An isoleucine stands out from a helix of our target, a NUDIX hydrolase from an unclassified Bacillus, in a greasy patch bordered by charged side chains. We approach it with a nanobody. Nothing here is measured in a lab: the structures are predicted, and each effect is judged from the computed interface.

Here is the target: MNNSIVLVVSVSIIRDEKILMIEENRPFAINKWNFPSGRIEKNEKIIVAAIREVKEETGLDVTLNHTTGVYNFTSDSNDQVILFHFIGEITDAEVNLGEEEIIDFKWINSAAILAMSDETLRNAKVIKQITNNILHKNFFSTAIFNKELLLH

And here is the starting nanobody: DVQLVESGGGLVQAGGSLRLSCAASGFTLEVDYEYWGRQAPGKGREWVSGIDDDTGSKAYASSVKGRFTISRDNAKNTLYLQMNNLKPEDTALYYCVKIVVDTSSGLGEARYFPYWGQGTQVTVSS

A model of the two together, with the target as the first chain:
């Protein structure tokens, strides 16, 4: 049983009280819904990783304005995941899916996400934990992310 | 208007060198970070190298460290990527990104958002 630790960013983009979700078709996530998310690359700033993953998966230029914090969980692929979650906003732009493994998208409110079957969600428990924090406006300043001291 | 314009791409043989430029204009908000990314055919976007605008600290992806050098000419408002010892796997569309920050709300809040260039193609033949 492989039990590695991975570092991930995730962004909930909110427009008109709805949150963007994308449908994935990847190993361990066949036809499952998720927020835009991905791994932080070595030497990459956390904020940069979050913006890059949104652009890669959705084509959107997201503004990050808050965080709901850090999430620690065992993924469906049996990795320990440390996830940094951000709240994002966009101007009037359309989603343009940029990866073949991202097959659909939808804008959906918090209550409807909480009502989705766990089998339709990638890592359903953490998706619903995040969604509960969004519903209750448990938003924190991005200032909790101190200046990064990455070395060359 | 904010503009980022990349140049310097082209066709080069393996082992060769290219220097990419990203000329910037129209920025009114503080630039926090700037970087080069690339996208190979059929693959996702990859962060390549970045520079912190405050400290000048530079970072590189493992795949390019020792071969690529990022630099900035503040007088020309231009970001550079010197690419040496190029390999066929470096073939990609290279684009620059500037992350701006708006701290005008006070209370330690910051809003981070990107400006993206259109990219310049680099093709490395064997």
């Amino acid at each position: 049983m492989n039990n590695s630790i991975v570092l991930v960013v995730s962004v909930s983009i909110i427009r008109d009280e709805k949150i963007l979700m994308i449908e994935e078709n990847r190993p361990f996530a066949i036809n499952k819904w998720n927020f835009p998310s991905g791994r932080i690359e070595k030497n990459e700033k956390i904020i940069v990783a979050a913006i890059r993953e949104v652009k890669e998966e959705t084509g959107l230029d997201v503004t990050l304005n808050h965080t709901t914090g850090v999430y620690n969980f065992t993924s469906d692929s049996n990795d320990q995941v440390i996830l940094f979650h951000f709240i994002g906003e966009i101007t009037d732009a359309e989603v343009n899916l940029g990866e073949e493994e991202i097959i659909d998208f939808k804008w959906i409110n918090s209550a409807a996400i909480l009502a989705m079957s766990d089998e339709t969600l990638r890592n359903a428990k953490v998706i619903k934990q995040i969604t509960n924090n969004i519903l209750h406006k448990n938003f924190f300043s991005t200032a909790i992310f101190n200046k990064e001291l990455l070395l060359h | 208007d904010v503009q980022l314009v990349e140049s310097g791409g082209g066709l080069v043989q393996a082992g060769g060198s290219l220097r990419l430029s990203c000329a910037a204009s129209g920025f009114t908000l503080e630039v926090d970070y700037e970087y080069w990314g690339r996208q190979a055919p059929g693959k996702g976007r990859e962060w390549v190298s970045g520079i912190d605008d405050d400290t000048g600290s530079k970072a590189y992806a493992s795949s390019v460290k020792g071969r690529f050098t990022i630099s900035r000419d503040n007088a020309k408002n231009t970001l550079y990527l010197q690419m040496n010892n190029l390999k066929p796997e470096d073939t990609a569309l290279y684009y620059c990104v500037k992350i701006v920050v708006d701290t005008s709300s006070g209370l330690g809040e910051a809003r981070y958002f990107p400006y993206w260039g259109q990219g310049t193609q680099v093709t490395v033949s064997s």

Numbering runs sequentially along each chain. Substitutions are always in the binder, and the partners they touch belong to the target.

We begin with p.Asp54Glu/p.Phe113Leu/p.Pro114Val. Asp54 in CDR2 forms a salt bridge with Lys147, while in CDR3 Phe113 rests on Thr63, and Pro114 on Ile51 and Asp61. Swapping these in is predicted to leave a far weaker binder. No reliable pose emerges, so we cannot tell which change is responsible.

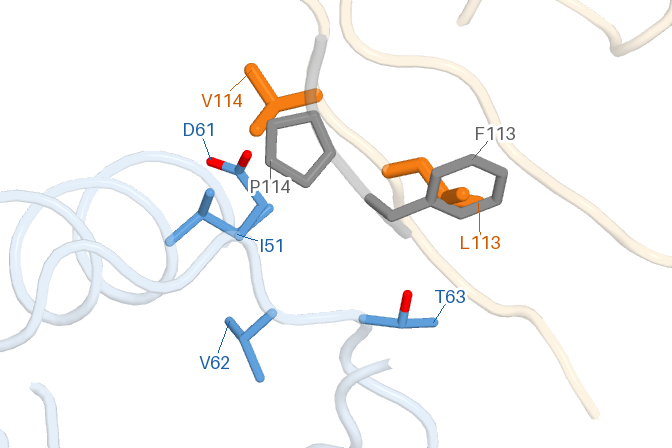
Binder p.Pro114Val/p.Phe113Leu near target Ile51, Asp61 and Thr63, with old side chains gray, new ones orange and target residues blue. The close-ups each come from a single predicted structure, whose polar contacts are dashed; only those that persist from model to model count as bonds in the text.

Back on the starting design, take p.Lys58Thr/p.Gly108Arg. Lys58 in CDR2 grazes Leu151 and His152, and Gly108 in CDR3 grazes Ser141. The computed verdict on binding: steady. Arg108 gains a backbone hydrogen bond to Ser141, but the binder's Arg45 loses one to Glu56, perhaps an even trade. We keep the start.

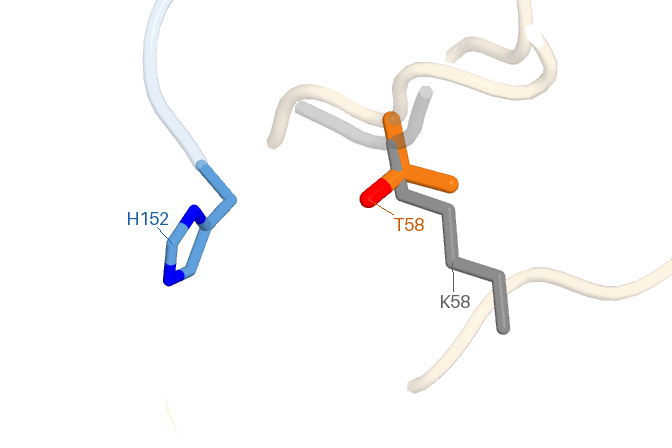
Binder p.Lys58Thr beside target His152.

Next is p.Tyr35Arg/p.Ala59Thr/p.Gly108Leu. Tyr35 in CDR1 lies against Val48, while Ala59 and Gly108 only brush Asn43 and Ser141. With these present, the binder's hold is expected to loosen sharply, and the model cannot place it confidently. An arginine may be unwelcome near the target's Arg52 and Lys55, though it isn't tested alone.

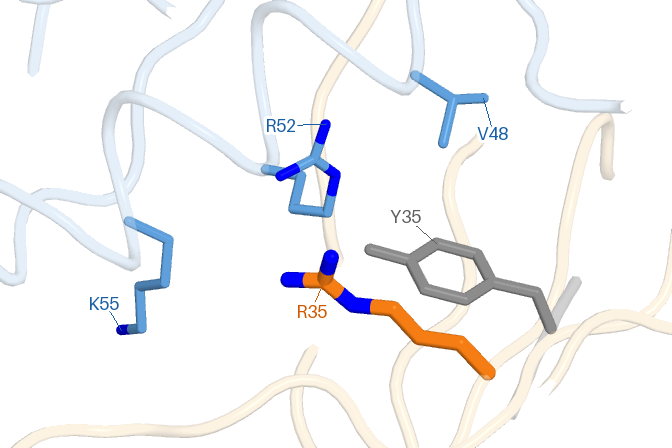
Binder p.Tyr35Arg with target Val48, Arg52 and Lys55.

Now p.Gly108Arg/p.Phe113Ser, replacing the glycine beside Ser141 and the ring on Thr63. Predicted binding comes out stronger than for the start, making this the best design so far. Arg108 again bonds to Ser141, and Ser113 hydrogen-bonds to Thr63. Since Arg108 brought no net gain earlier, a small hydroxyl meeting the threonine is the likelier explanation.

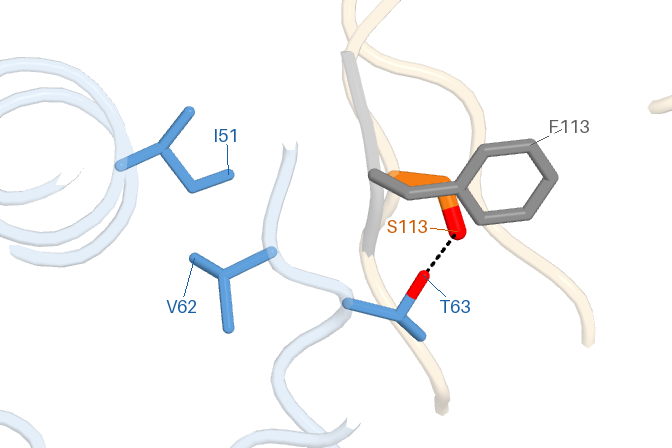
Binder p.Phe113Ser with target Ile51, Val62 and Thr63.

On that design we try p.Asp54Asn/p.Glu109Tyr/p.Pro114Met. Asp54 pairs with Lys147, Glu109 hydrogen-bonds to His66, and Pro114 covers Ile51 and Asp61. The swap leaves a much weaker predicted binder, with no trustworthy pose. Losing a charge or proline's rigidity could each matter, and we cannot separate them.

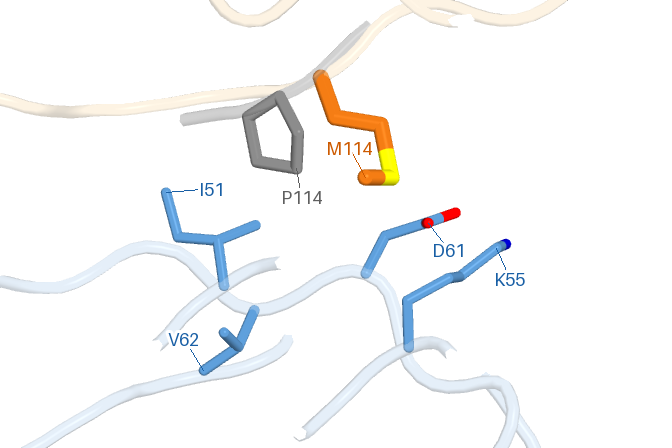
Binder p.Pro114Met with target Ile51, Lys55, Asp61 and Val62.

Consider p.Asp32Phe/p.Ser57Val/p.Ser104Thr/p.Glu109Ala. Asp32 in CDR1 bridges Lys45 and Lys147, Ser57 skims Leu150, Ser104 has no steady partner, and Glu109 bonds to His66. The modelled verdict: improved, and we carry all four forward. The nanobody shifts. Phe32 lies across Lys45, Ile47 and Val48, the binder's Tyr35 and Arg45 engage Asp61, and its Trp47 meets Arg52. Covering hydrophobic surface plausibly outweighs exposed salt bridges, although four changes share the credit.

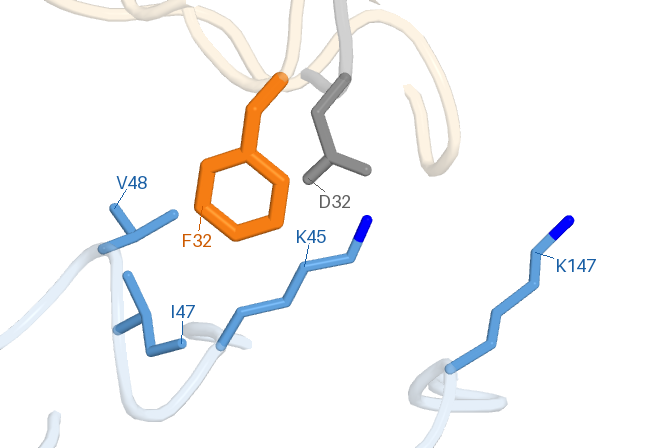
Binder p.Asp32Phe with target Lys45, Ile47, Val48 and Lys147.

The next mutant is p.Phe32Ile/p.Ile99Trp, altering that ring over the helix and the CDR3 isoleucine resting on Ile51. The predicted hold loosens, so we keep neither. Trp99 reaches Ile51, Asp61 and Val62, but Ile32 only grazes the helix, and the binder's Arg45 loses its bridge to Asp61. Isoleucine may lack the ring's reach, or tryptophan may crowd its neighbors.

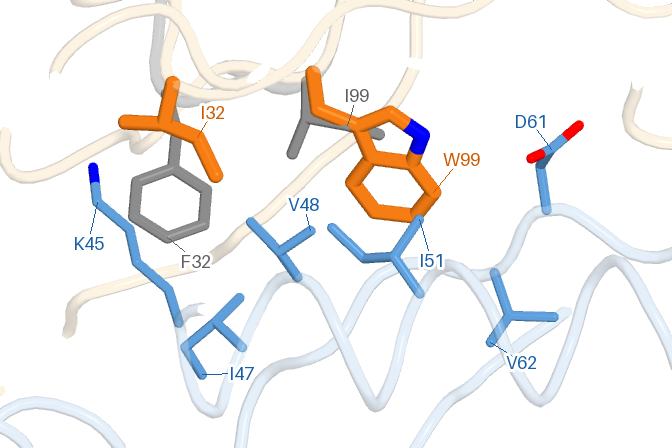
Binder p.Phe32Ile/p.Ile99Trp with target Lys45, Ile47, Val48, Ile51 and Asp61.

Then comes p.Gly56Ser/p.Val57Ser/p.Leu107Gly. Gly56 has no regular partner, Val57 brushes Asn43 and His152, and Leu107 brushes Ser141 and Ala143. Computed binding is weaker than for the best design so far. Most of those light touches vanish, and the binder's Arg111 and Tyr112 lose contact with Asn65 and Thr142. The contacts don't single out a cause.

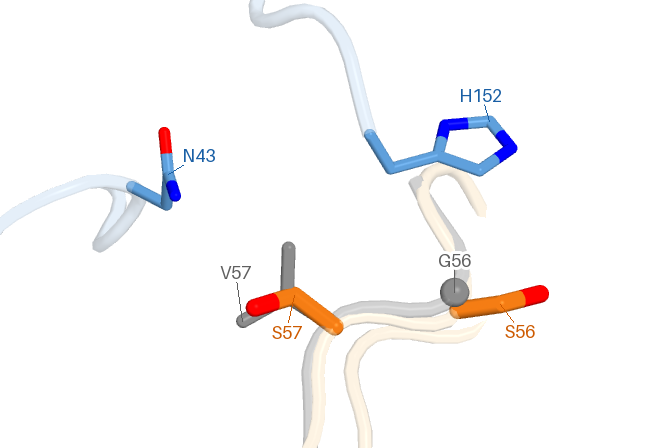
Binder p.Val57Ser/p.Gly56Ser near target Asn43 and His152.

Take p.Thr55Ser/p.Ser113Tyr. Thr55 in CDR2 makes a backbone hydrogen bond to His152, and Ser113 now just skims Thr63. Swapping these in gives a far weaker binder in the model. Ser55 loses its partner, Tyr113 leans on Thr63, and the pose moves, parting Phe32 from Val48 and breaking both polar links to Asp61. A ring at 113 may obstruct the newer pose.

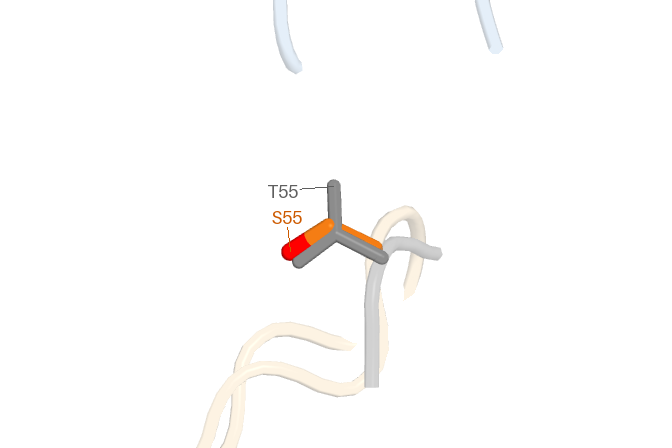
Binder p.Thr55Ser, with the old binder laid onto the new pose and no target residue close enough to draw.

Now p.Val57Leu/p.Ala110Tyr/p.Tyr112Val. Val57 is peripheral, Ala110 makes a backbone hydrogen bond to Thr142, and Tyr112 contacts Ile47 and Thr142 while pairing backbones with Leu64. The predicted verdict: greatly worsened, without a dependable pose. Valine would probably underfill the ring's space, and tyrosine may be too bulky at 110.

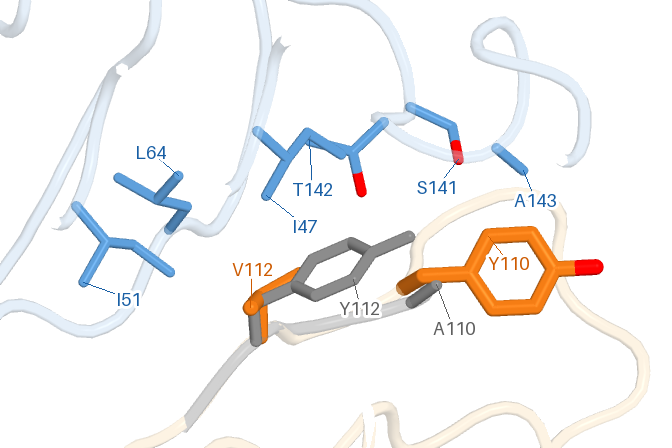
Binder p.Tyr112Val/p.Ala110Tyr with target Ile47, Leu64 and Thr142.

We move to p.Tyr33Met/p.Lys58Thr/p.Leu107Gly. Tyr33 in CDR1 sits on Val48, Lys58 now has no steady contact, and Leu107 skims Ser141 and Ala143. With these, the hold is expected to tighten, and this becomes the best design so far. Met33 reaches both Val48 and Ile51, and the binder's Arg108 trades Ser141 for hydrogen bonds to Ala143 and Asn146. Flexible methionine plausibly fits the helix better. Gly107 also appeared in a weaker mutant, so its own effect is unclear.

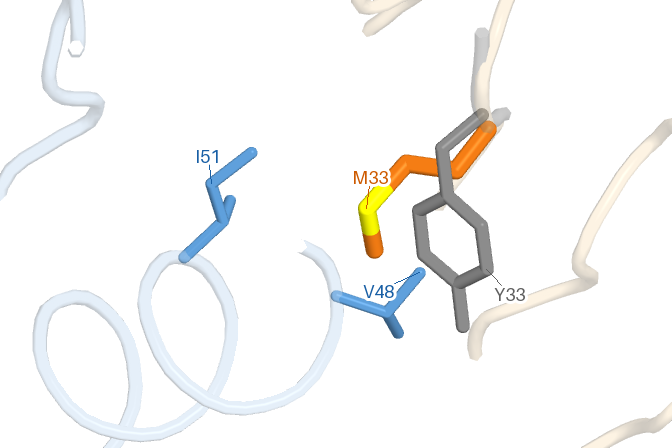
Binder p.Tyr33Met with target Val48 and Ile51.

From there, p.Thr55Leu/p.Val97Pro/p.Ala109Ile. Thr55 rests on Leu150, Val97 grazes Asp61, and Ala109 makes backbone hydrogen bonds with Thr142 and Ala143. Predicted binding comes out far weaker. The pose slides, Leu55 meets Leu149, Ile109 loses both bonds, and the binder's Met33 leaves Ile51. Branching at 109 may hinder close backbone approach, and proline may distort the base of CDR3.

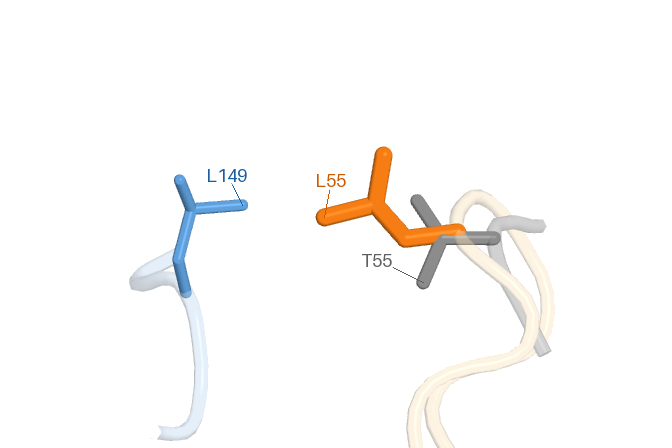
Binder p.Thr55Leu near target Leu149, with the old binder laid onto the new pose.

Next, p.Val31Ile/p.Glu34Ser/p.Val100Ala changes two CDR1 residues and one in CDR3, none in steady contact with the target. The swap leaves a stronger predicted binder, and we adopt it. The new side chains have no steady partners either, though the binder's Gly44 gains a backbone hydrogen bond to Asn96 and Arg111 regains Asn65. The loops may settle differently; direct contacts don't explain it.

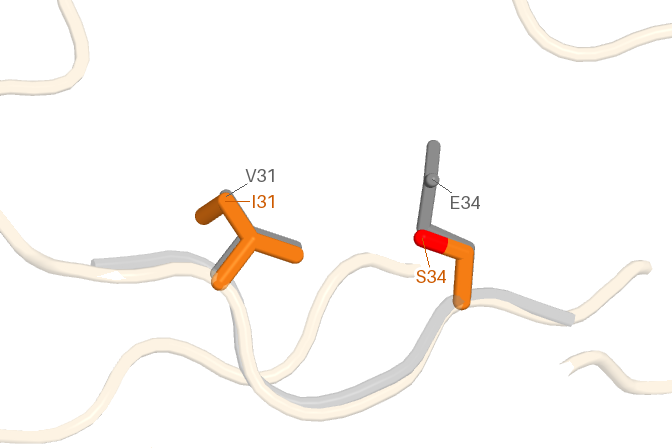
Binder p.Val31Ile/p.Glu34Ser, with no target residue close enough to draw.

Consider p.Ala110Asn/p.Tyr112Trp. Ala110 bonds to Thr142, and Tyr112 nestles against Ile47 and Leu64. The computed verdict: much worsened. Both backbone links survive and Trp112 even adds Thr142, but the binder's Asp54 and Arg111 stop packing against Lys45 and Asn65. Extra bulk may strain the fit, though such modest changes hardly explain so large a drop.

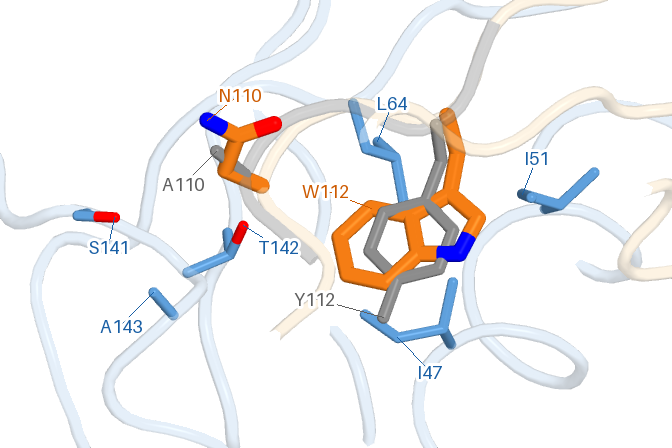
Binder p.Tyr112Trp/p.Ala110Asn with target Ile47, Leu64 and Thr142.

Now p.Phe32Asp/p.Gly107Leu restores two starting residues. Phe32 covers Lys45, Ile47 and Val48, while Gly107 has no steady partner. The modelled hold loosens greatly. Asp32 bridges Lys45, but the pose shifts and the binder's Met33 and Tyr35 both leave Ile51. Leu107 was compatible with the phenylalanine pose earlier, so losing the ring is the likelier cause.

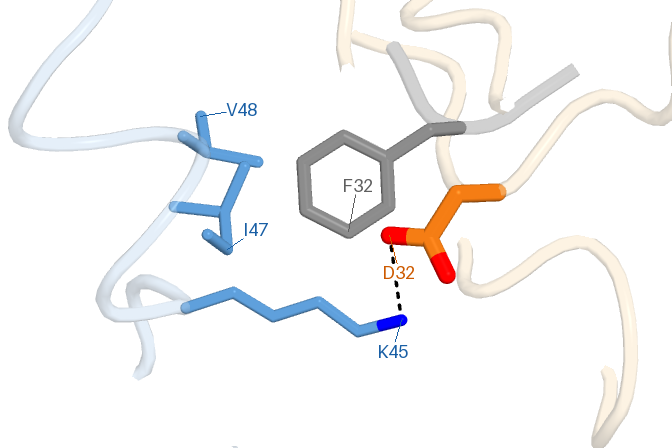
Binder p.Phe32Asp with target Lys45, Ile47 and Val48.

Take p.Phe32Ile/p.Tyr35Phe/p.Thr55Arg/p.Tyr112Thr. Phe32 covers the helix, Tyr35 lies on Ile51 and Lys55 and hydrogen-bonds to Asp61, Thr55 touches Leu150, and Tyr112 meets Ile47 and Leu64. Predicted binding is far weaker than for the best design so far, and no convincing pose appears. Two rings and Tyr35's hydroxyl go at once, probably stripping several anchors.

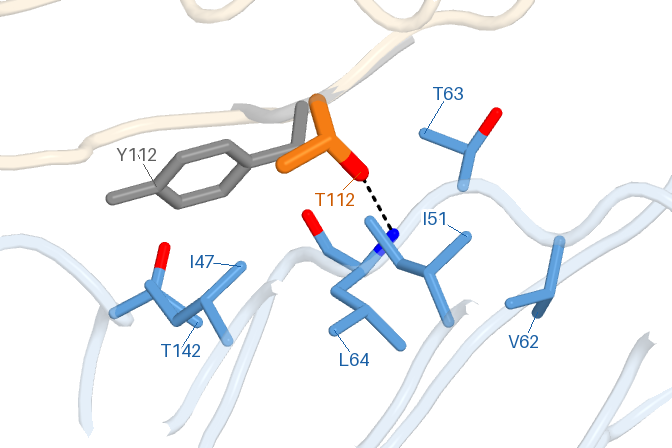
Binder p.Tyr112Thr with target Ile47, Ile51, Leu64 and Thr142.

The overall best is therefore the design that gained p.Val31Ile/p.Glu34Ser/p.Val100Ala, with a confidently modelled interface and far better predicted binding than the start.

Its sequence is: DVQLVESGGGLVQAGGSLRLSCAASGFTLEIFMSYWGRQAPGKGREWVSGIDDDTGVTAYASSVKGRFTISRDNAKNTLYLQMNNLKPEDTALYYCVKIAVDTTSGGRAARYSPYWGQGTQVTVSS

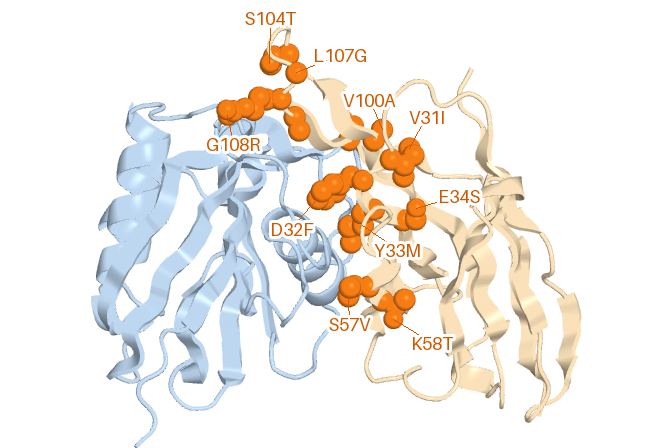
The final complex, target pale blue and binder pale orange, with side chains that differ from the start as orange spheres.

So what does this target want? The predictions favor hydrophobic cover over its Ile47, Val48 and Ile51, supplied by the binder's Phe32, Met33, Tyr35, Ile99 and Tyr112. Around that patch they favor complementary polar groups: the binder's Asp52 and Asp54 for the target's Lys45, and its Tyr35 hydroxyl and Arg45 for the target's Asp61.

In CDR3, the favored design has Arg108 reaching Asn146, Arg111 pairing with Glu89, and alanines at 109 and 110 bringing their backbone against Thr142 and Ala143. Tyr112 pairs backbones with Leu64, followed by a small Ser113 and a rigid Pro114.

The predictions argue against aspartate or isoleucine at binder position 32, bulk at 110, a ring at 113, and replacing Tyr35, Tyr112 or Pro114. Every mutant changes several residues, so treat these as leanings that still need testing one at a time.